Questions and answers on a nanobody against an AsnC/Lrp ligand binding domain protein

The target is the transcription regulator AsnC/Lrp ligand binding domain-containing protein from Nitrososphaerota, possibly one domain of a longer chain: MTIGYVAIHCDTGREVYVYERIADISNVKEASIVMGLYDIMCKIEAGTTKELEGTVMKVRKISHVQTTMTLLVL
The starting binder is a nanobody, numbered here sequentially along its chain: EVKLVESGGGLVQPGGSLRLSCAASGSLSSFESVGWYRQTPGKQRDLVADILSDGDIEYGDSVKGRFTISRDNTKNTVYLQMNSLKPEDTAVYYCYGYIRGQPPYWGQGTQVTVSS

Backbone model:
Amino acid sequence: MTIGYVAIHCDTGREVYVYERIADISNVKEASIVMGLYDIMCKIEAGTTKELEGTVMKVRKISHVQTTMTLLVL
Amino acid sequence: EVKLVESGGGLVQPGGSLRLSCAASGSLSSFESVGWYRQTPGKQRDLVADILSDGDIEYGDSVKGRFTISRDNTKNTVYLQMNSLKPEDTAVYYCYGYIRGQPPYWGQGTQVTVSS
């Protein structure tokens, strides 16, 4: 089990769109629209680090996602 | 604080048209985005259409060319004109609004059923 937290910055006004698309991703266990430097915070649980990285790539491909930052749980 | 009330849903034949309305209890000009999602049983909500405060519009792929979103800030109402309706458009349609720094607002939903 590999766990990561991903902070997401997206285009202004498209936060709900990105949030709803993230909810479709099977490895994403929690997601919230947040206020601050980033717009969405989500928790990813995957069987391997490679699977976690693959999930992050799916997030980055969502329209209106500008940047992501991944924090791995040790 | 803000309430969104959908209306205009119903039963319609394939190829028909329907117009949904969403009345907001507050000023639409305060919203960064407003629009419509829809949900079929067992699936997550999908974007139908949204419109940003600057007028930028996005449609879901399956409704492009058939549906038109608009808004009237003087009436605090968002509209969805649905043309050339298909059975796969059958869903509960939710109005939503987003104000930066607040949780998203969702309406109660209105059923649209496309069936012969």
């Amino acid at each position: 089990m590999t766990i990561g937290y991903v902070a997401i910055h997206c285009d202004t006004g498209r936060e709900v769109y990105v949030y709803e698309r993230i909810a479709d991703i099977s490895n994403v266990k929690e997601a919230s629209i947040v206020m601050g430097l980033y717009d969405i915070m989500c928790k990813i649980e995957a069987g391997t680090t490679k699977e976690l990285e693959g999930t992050v790539m799916k997030v980055r491909k969502i329209s209106h996602v500008q940047t992501t930052m991944t924090l791995l749980v040790l | 604080e803000v309430k969104l009330v959908e209306s205009g849903g119903g039963l319609v034949q394939p190829g028909g048209s329907l117009r949904l309305s969403c009345a907001a209890s507050g000023s639409l000009s305060s919203f960064e985005s407003v629009g419509w999602y829809r949900q079929t049983p067992g699936k997550q909500r999908d974007l139908v259409a949204d419109i940003l405060s600057d007028g930028d519009i996005e449609y879901g792929d399956s409704v492009k060319g058939r549906f038109t979103i608009s808004r009237d800030n003087t009436k605090n109402t968002v509209y969805l004109q649905m043309n050339s309706l298909k059975p796969e458009d059958t869903a509960v349609y939710y109005c939503y609004g987003y104000i930066r720094g607040q949780p998203p607002y969702w309406g109660q939903g209105t059923q649209v059923t496309v069936s012969s």
The structures and the outcomes below are all computed by a structural model, not measured, so read them as likely but unverified.

What happens when three charged residues of the nanobody are replaced at once, with D56T and E58P in CDR2 and R100I in CDR3? The model scores the triple edit far below the starting design, which stays the best design so far. Asp56 and Glu58 both form salt bridges with the target's Arg14, Glu58 also hydrogen-bonds to His64, and Arg100 pairs with Glu15. Thr, Pro and Ile carry no charge, so the combined loss of these pairings probably hurts, though the round cannot say which edit costs most.

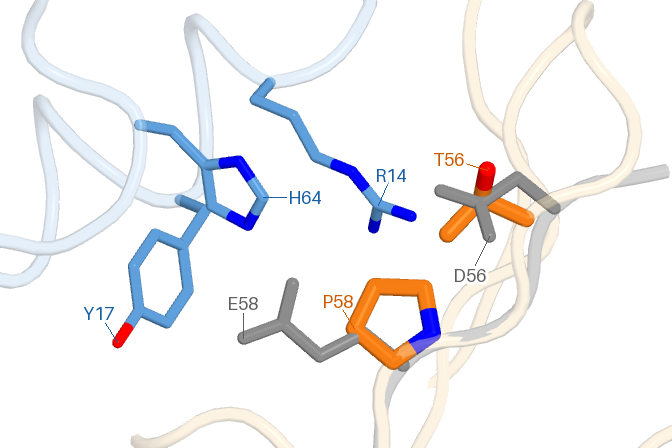
Close-up of D56T and E58P laid onto the earlier design's pose, with old side chains gray, new ones orange and the target's Arg14, Tyr17 and His64 blue. Only one of the repeated predictions is pictured each time, with dashes for its possible hydrogen bonds; the description keeps to bonds found in a majority of the models.

Can the nanobody take S33Q in CDR1 together with Y96I and P104F in CDR3? This is predicted to be deleterious, and the starting design is kept. Ser33 hydrogen-bonds to the backbone of the target's Gly13, Tyr96 lies against Val16, and Pro104 touches Val16 and Ile33. The new contacts are not predicted reliably. Gln and Phe are larger than the residues they replace, so crowding is a possible cause, but the three edits cannot be separated.

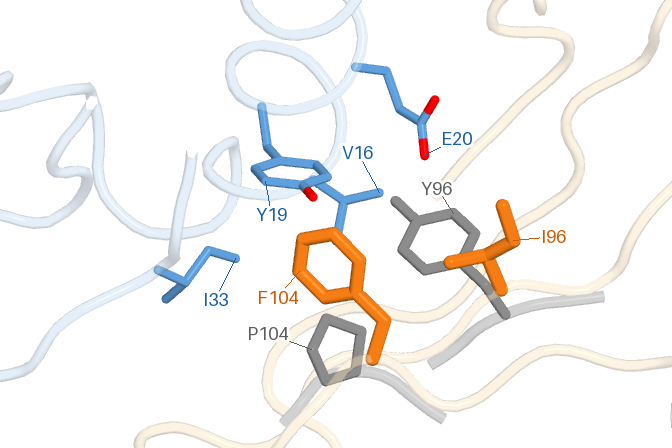
Close-up of Y96I and P104F, with the target's Val16, Tyr19, Glu20 and Ile33.

What if Ser33 becomes acidic and Tyr96 becomes a larger aromatic, as S33D/Y96W? The pair is much less likely to bind, by the model, so nothing is carried forward. Before the edit, Ser33 holds the backbone of Gly13 and Tyr96 covers Val16, a small hydrophobic residue on a target helix. Trp is bulkier than Tyr and may fit poorly there, while Asp brings a charge to a spot that had none. Either could be responsible.

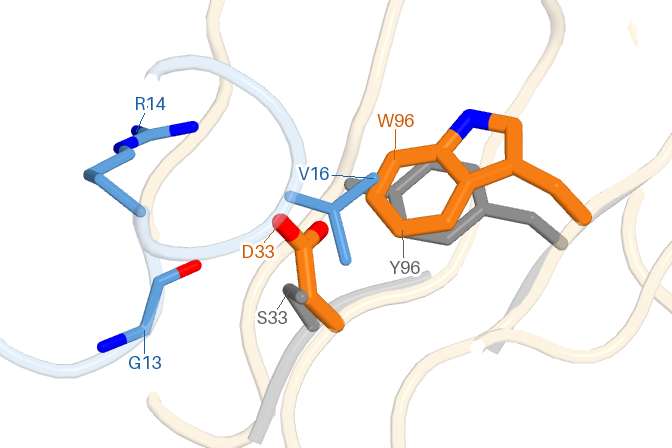
Close-up of S33D and Y96W, with the target's Gly13, Arg14 and Val16.

How does CDR2 respond to L52Q/I57Y? The edited design is inferior by the score, and the starting design remains the best design so far. Leu52 rests on the target's Gly13 and Arg14 in a loop, whereas Ile57 makes only slight contact with Arg14. Gln is more polar than Leu, so a weaker hydrophobic contact at 52 is a plausible reason, although the larger Tyr57 may contribute.

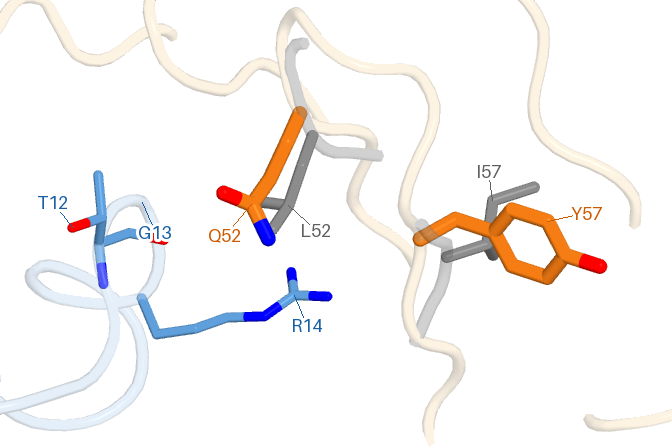
Close-up of L52Q and I57Y, with the target's Thr12, Gly13 and Arg14.

Does it help to strip the side chain from position 33 and add one at position 101, with S33G/G101N? The model ranks this pair far below the best design so far, and both edits are dropped. Gly33 has no side chain with which to hold the backbone of Gly13. Gly101, in CDR3, only grazes the target's Met35, and Asn puts a polar group near that hydrophobic residue. The contacts do not show which change accounts for so large a drop.

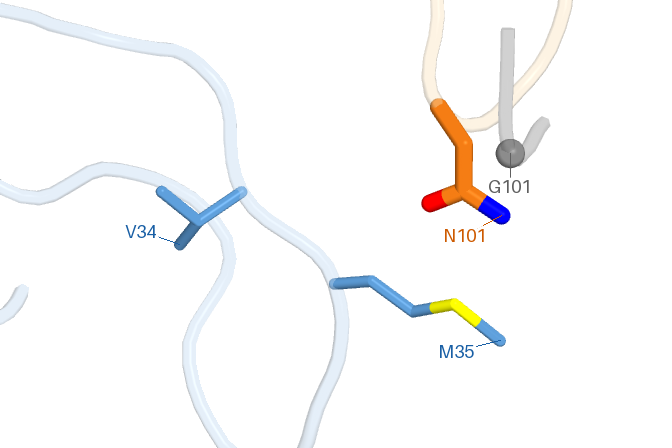
Close-up of G101N, with the target's Val34 and Met35.

What do D50F in CDR2 and Y96W and Y98R in CDR3 do together? They are predicted to be strongly deleterious, and the starting design stands. Asp50 forms a salt bridge with the target's Arg14, and Tyr98 spreads over Glu15, Val16 and Ile33. Phe cannot replace the negative charge, and Arg is a poor match for the hydrophobic Val16 and Ile33. These losses likely add up, with the bulk of Trp96 as a further suspect.

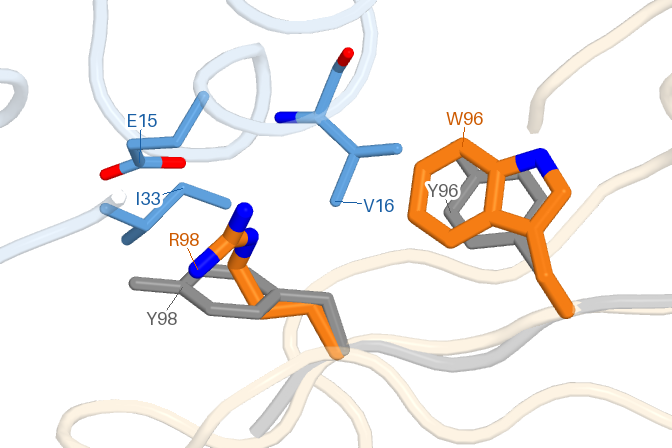
Close-up of Y96W and Y98R laid onto the earlier design's pose, with the target's Glu15, Val16 and Ile33.

What does position 33 do with a long, positively charged side chain, when S33R is the only edit? It scores far below the best design so far, which is unchanged. Because the edit stands alone, the loss belongs to it. Ser33 is small and bonds to the backbone of Gly13. Arg is much larger and has the same charge as the neighboring Arg14 of the target, so crowding, repulsion or both may explain the result.

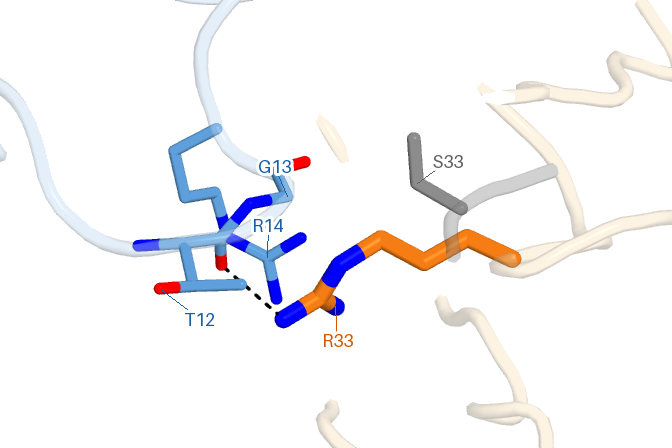
Close-up of S33R, with the target's Thr12, Gly13 and Arg14.

What is the balance when E32L, D56E and G101T are made together? It is predicted to be neutral, about level with the starting design, which is retained. Glu32 in CDR1 touches Gly13 but sits near Glu15, a residue of like charge; Leu32 rests on Thr12 instead. Thr101 makes fuller contact with Met35. Against that, Glu56 loses the salt bridge that Asp56 has with Arg14 and merely brushes it. Gains and losses may cancel.

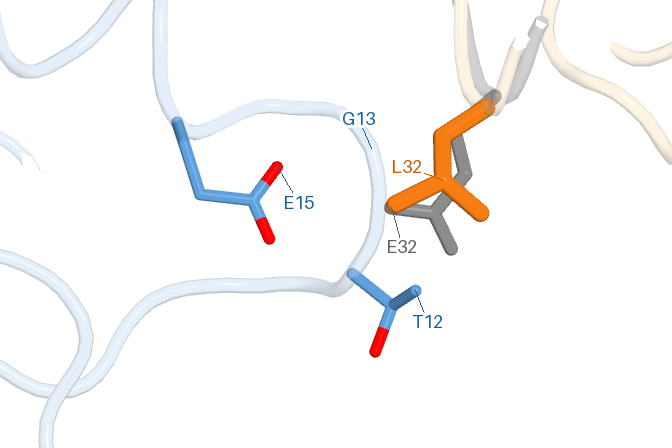
Close-up of E32L, with the target's Thr12, Gly13 and Glu15.

Can the surface facing Gly13 be rebuilt with E32D, S33Y and L52D? The model considers this less likely to bind, and the edits are not kept. All three original residues meet Gly13: Glu32 and Leu52 by contact, Ser33 by its hydrogen bond. Asp52 gives up the hydrophobic character of Leu, and Tyr33 is far larger than Ser. Both are reasonable suspects, but the round does not isolate either.

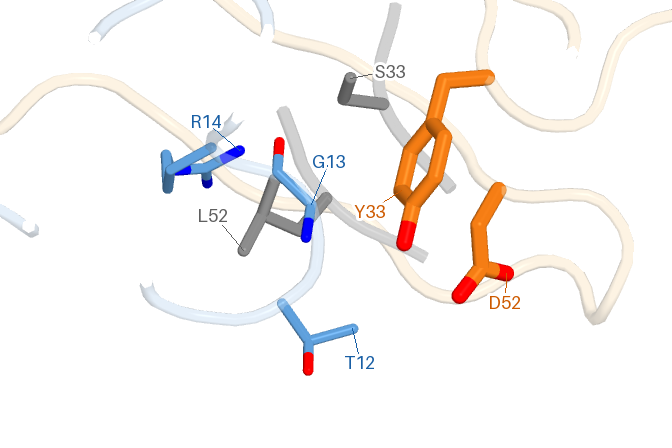
Close-up of S33Y and L52D, with the target's Thr12, Gly13 and Arg14.

How much does the hydrogen bond from Ser33 matter, if S33A is tested alone? Very little, by the model: the edit is predicted to be neutral, and the starting design is kept. Ala33 loses the bond to the backbone of Gly13 and scarcely meets that residue, and Tyr98 also loses its contact with Ile33. That the score holds anyway suggests that a small side chain is tolerated here even without the bond.

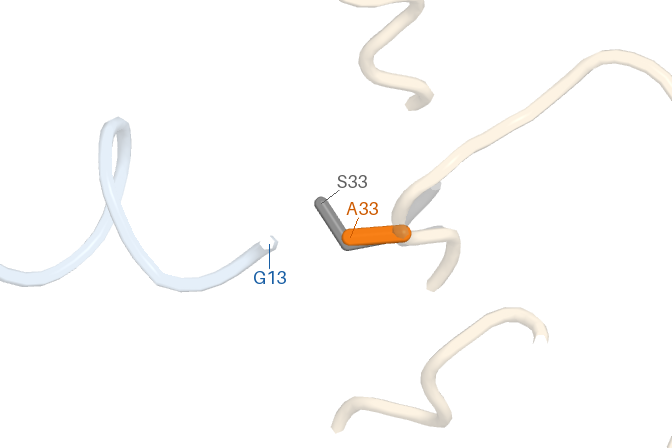
Close-up of S33A, with the target's Gly13.

What follows from E32K, S33L and Y96D in one design? It is far inferior by the score, so the best design so far does not change. Lys32 reverses the charge of Glu32, Leu33 is larger than Ser, and Asp96 replaces the aromatic ring that lies on Val16. A charged group against a hydrophobic residue is usually unfavorable, which may be part of the reason. The shares of the three edits remain unknown.

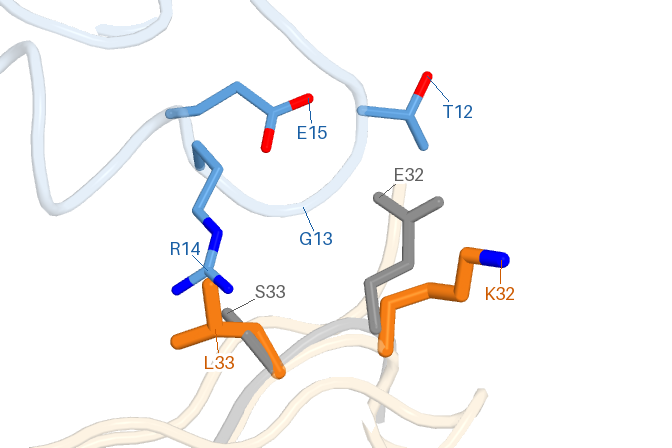
Close-up of E32K and S33L laid onto the earlier design's pose, with the target's Thr12, Gly13, Arg14 and Glu15.

Would two added positive charges, S33K in CDR1 and P104R in CDR3, be accepted? The pair is predicted to be strongly deleterious and is discarded. Pro104 sits against Val16 and Ile33, both hydrophobic, and Arg brings charge to that patch. Lys33, like Arg33 before it, is long and positive beside Arg14. Both edits look unfavorable, though the round tests them only together.

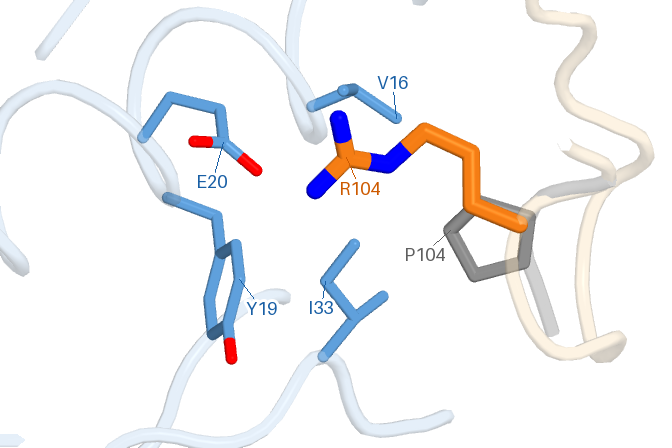
Close-up of P104R laid onto the earlier design's pose, with the target's Val16, Tyr19, Glu20 and Ile33.

Does Glu58 need its charge, or will the neutral E58Q serve? The edit is predicted to be beneficial, and Gln58 is carried forward in the new best design so far. The salt bridge with Arg14 is gone, yet Gln58 still touches Arg14, keeps the hydrogen bond to His64 and gains contact with Tyr17. Tyr37 of the framework loses its hydrogen bond to the backbone of Tyr17. The added contact with Tyr17 may outweigh these losses.

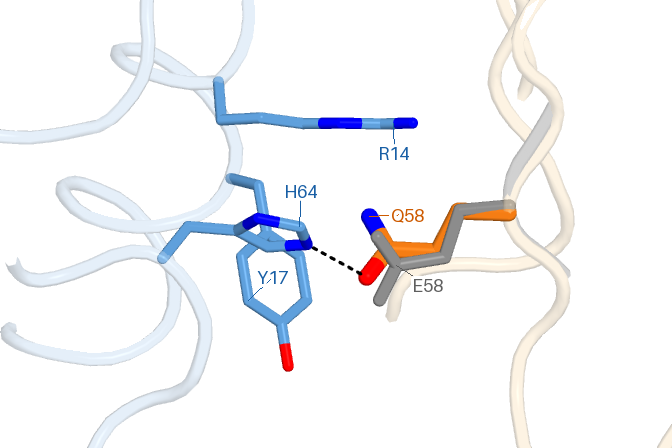
Close-up of E58Q, with the target's Arg14, Tyr17 and His64.

With Gln58 in place, what do S33I, D50Y and L52G do? They put the design far below the best so far, and none is adopted. Tyr50 cannot form the salt bridge that Asp50 has with Arg14, and Gly52 lacks the side chain that Leu52 lays on Gly13 and Arg14. Those two losses offer a likely explanation, and the bulkier Ile33 may add to them.

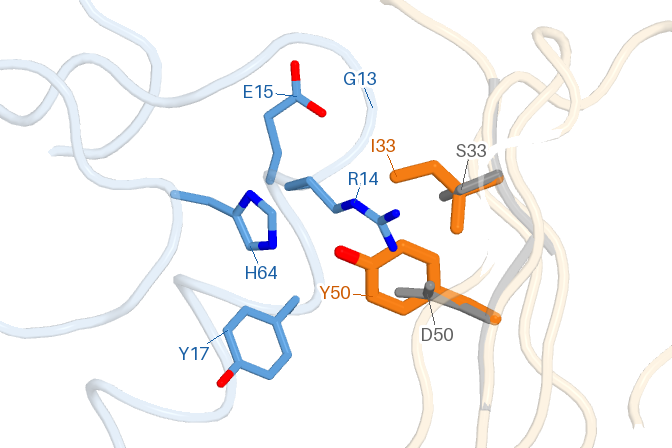
Close-up of S33I and D50Y laid onto the earlier design's pose, with the target's Gly13, Arg14, Glu15, Tyr17 and His64.

What about two conservative edits, S33T/Y96F? The pair scores above the best design so far, and both edits join Gln58. Thr33 keeps the hydrogen bond to the backbone of Gly13, and Phe96 keeps the contact with Val16. Phe is less polar than Tyr, which may suit Val16 better, but the listed contacts are the same before and after and do not settle which edit helps.

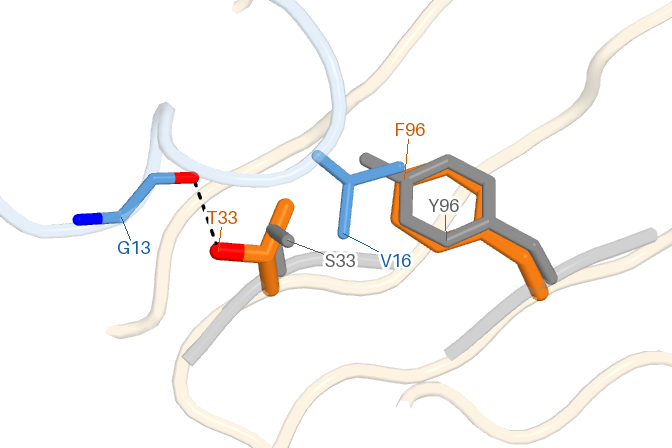
Close-up of S33T and Y96F, with the target's Gly13 and Val16.

Now E32L returns in new company, with I99T and Q102F in CDR3: what is the result? The model finds this design more likely to bind, and all three edits are carried forward. Glu32 touches only Gly13, while Leu32 reaches both Thr12 and Gly13. Positions 99 and 102 have no steady contact with the target before or after. The wider contact of Leu32 is a plausible cause, but the edits at 99 and 102 cannot be ruled out.

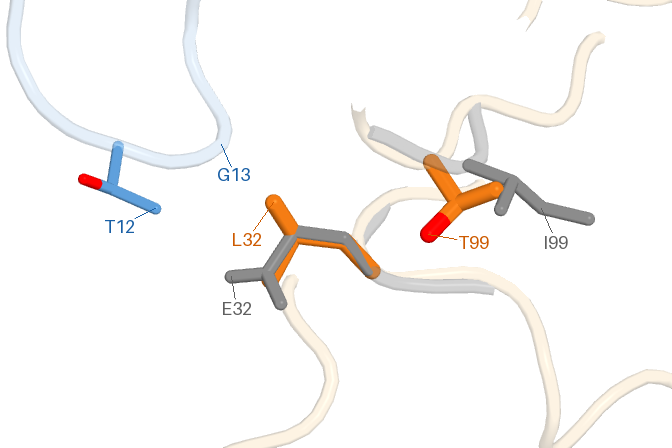
Close-up of E32L and I99T, with the target's Thr12 and Gly13.

Is the large side chain of Tyr98 needed, or will Y98S do? The small residue is predicted to be deleterious, and Tyr98 stays. Tyr98 covers Glu15, Val16 and Ile33, whereas Ser98 has only a faint contact with Val16. As the sole edit, it ties the loss to this position, most likely through the missing aromatic surface.

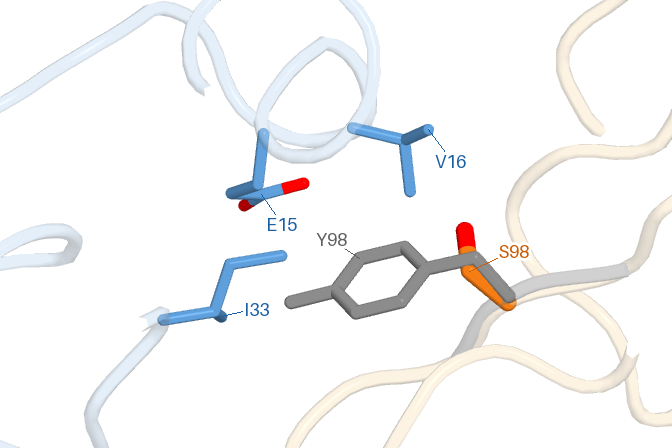
Close-up of Y98S, with the target's Glu15, Val16 and Ile33.

Which design is best overall? It is the one carrying E32L, S33T, E58Q, Y96F, I99T and Q102F, predicted to be far superior to the starting design, with moderate confidence in its interface. In it, Arg100 pairs with the target's Asp39 rather than Glu15. Its sequence is: EVKLVESGGGLVQPGGSLRLSCAASGSLSSFLTVGWYRQTPGKQRDLVADILSDGDIQYGDSVKGRFTISRDNTKNTVYLQMNSLKPEDTAVYYCFGYTRGFPPYWGQGTQVTVSS

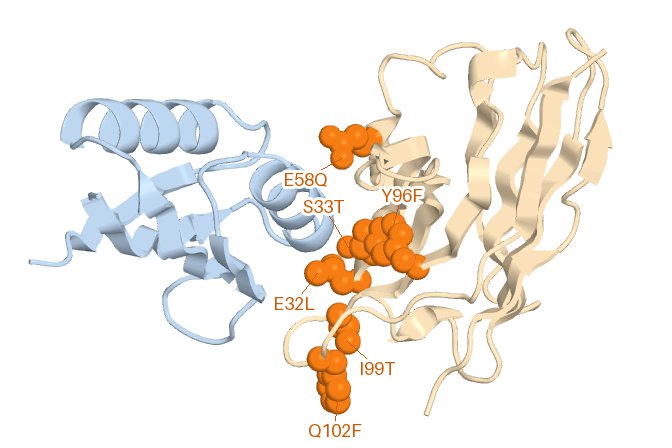
The whole final complex, with the target pale blue, the binder pale orange and the side chains that differ from the start as orange spheres.

What, then, does this target want from a binder? The predictions favor a hydrophobic, largely aromatic CDR3 surface over Val16 and Ile33: Tyr98, Phe96 and Pro104. Only the need for Tyr98 is shown by a single edit. Charge at 96, 98 or 104 appears only in designs that score far lower, and Trp96 also appears only in losing combinations.

Around Arg14, they favor acids at 50 and 56, though every test there came with other edits. Position 58 does better with neutral, polar Gln than with Glu. Near Gly13, Leu52 seems worth keeping, and Leu32 looks favorable or at least harmless. Position 33 suits a small residue: Ser, Thr and Ala are all tolerated, Arg alone is strongly unfavorable, and the other larger or charged residues occur only in losing groups. Gly33 also lost, but alongside G101N, so its own effect is open.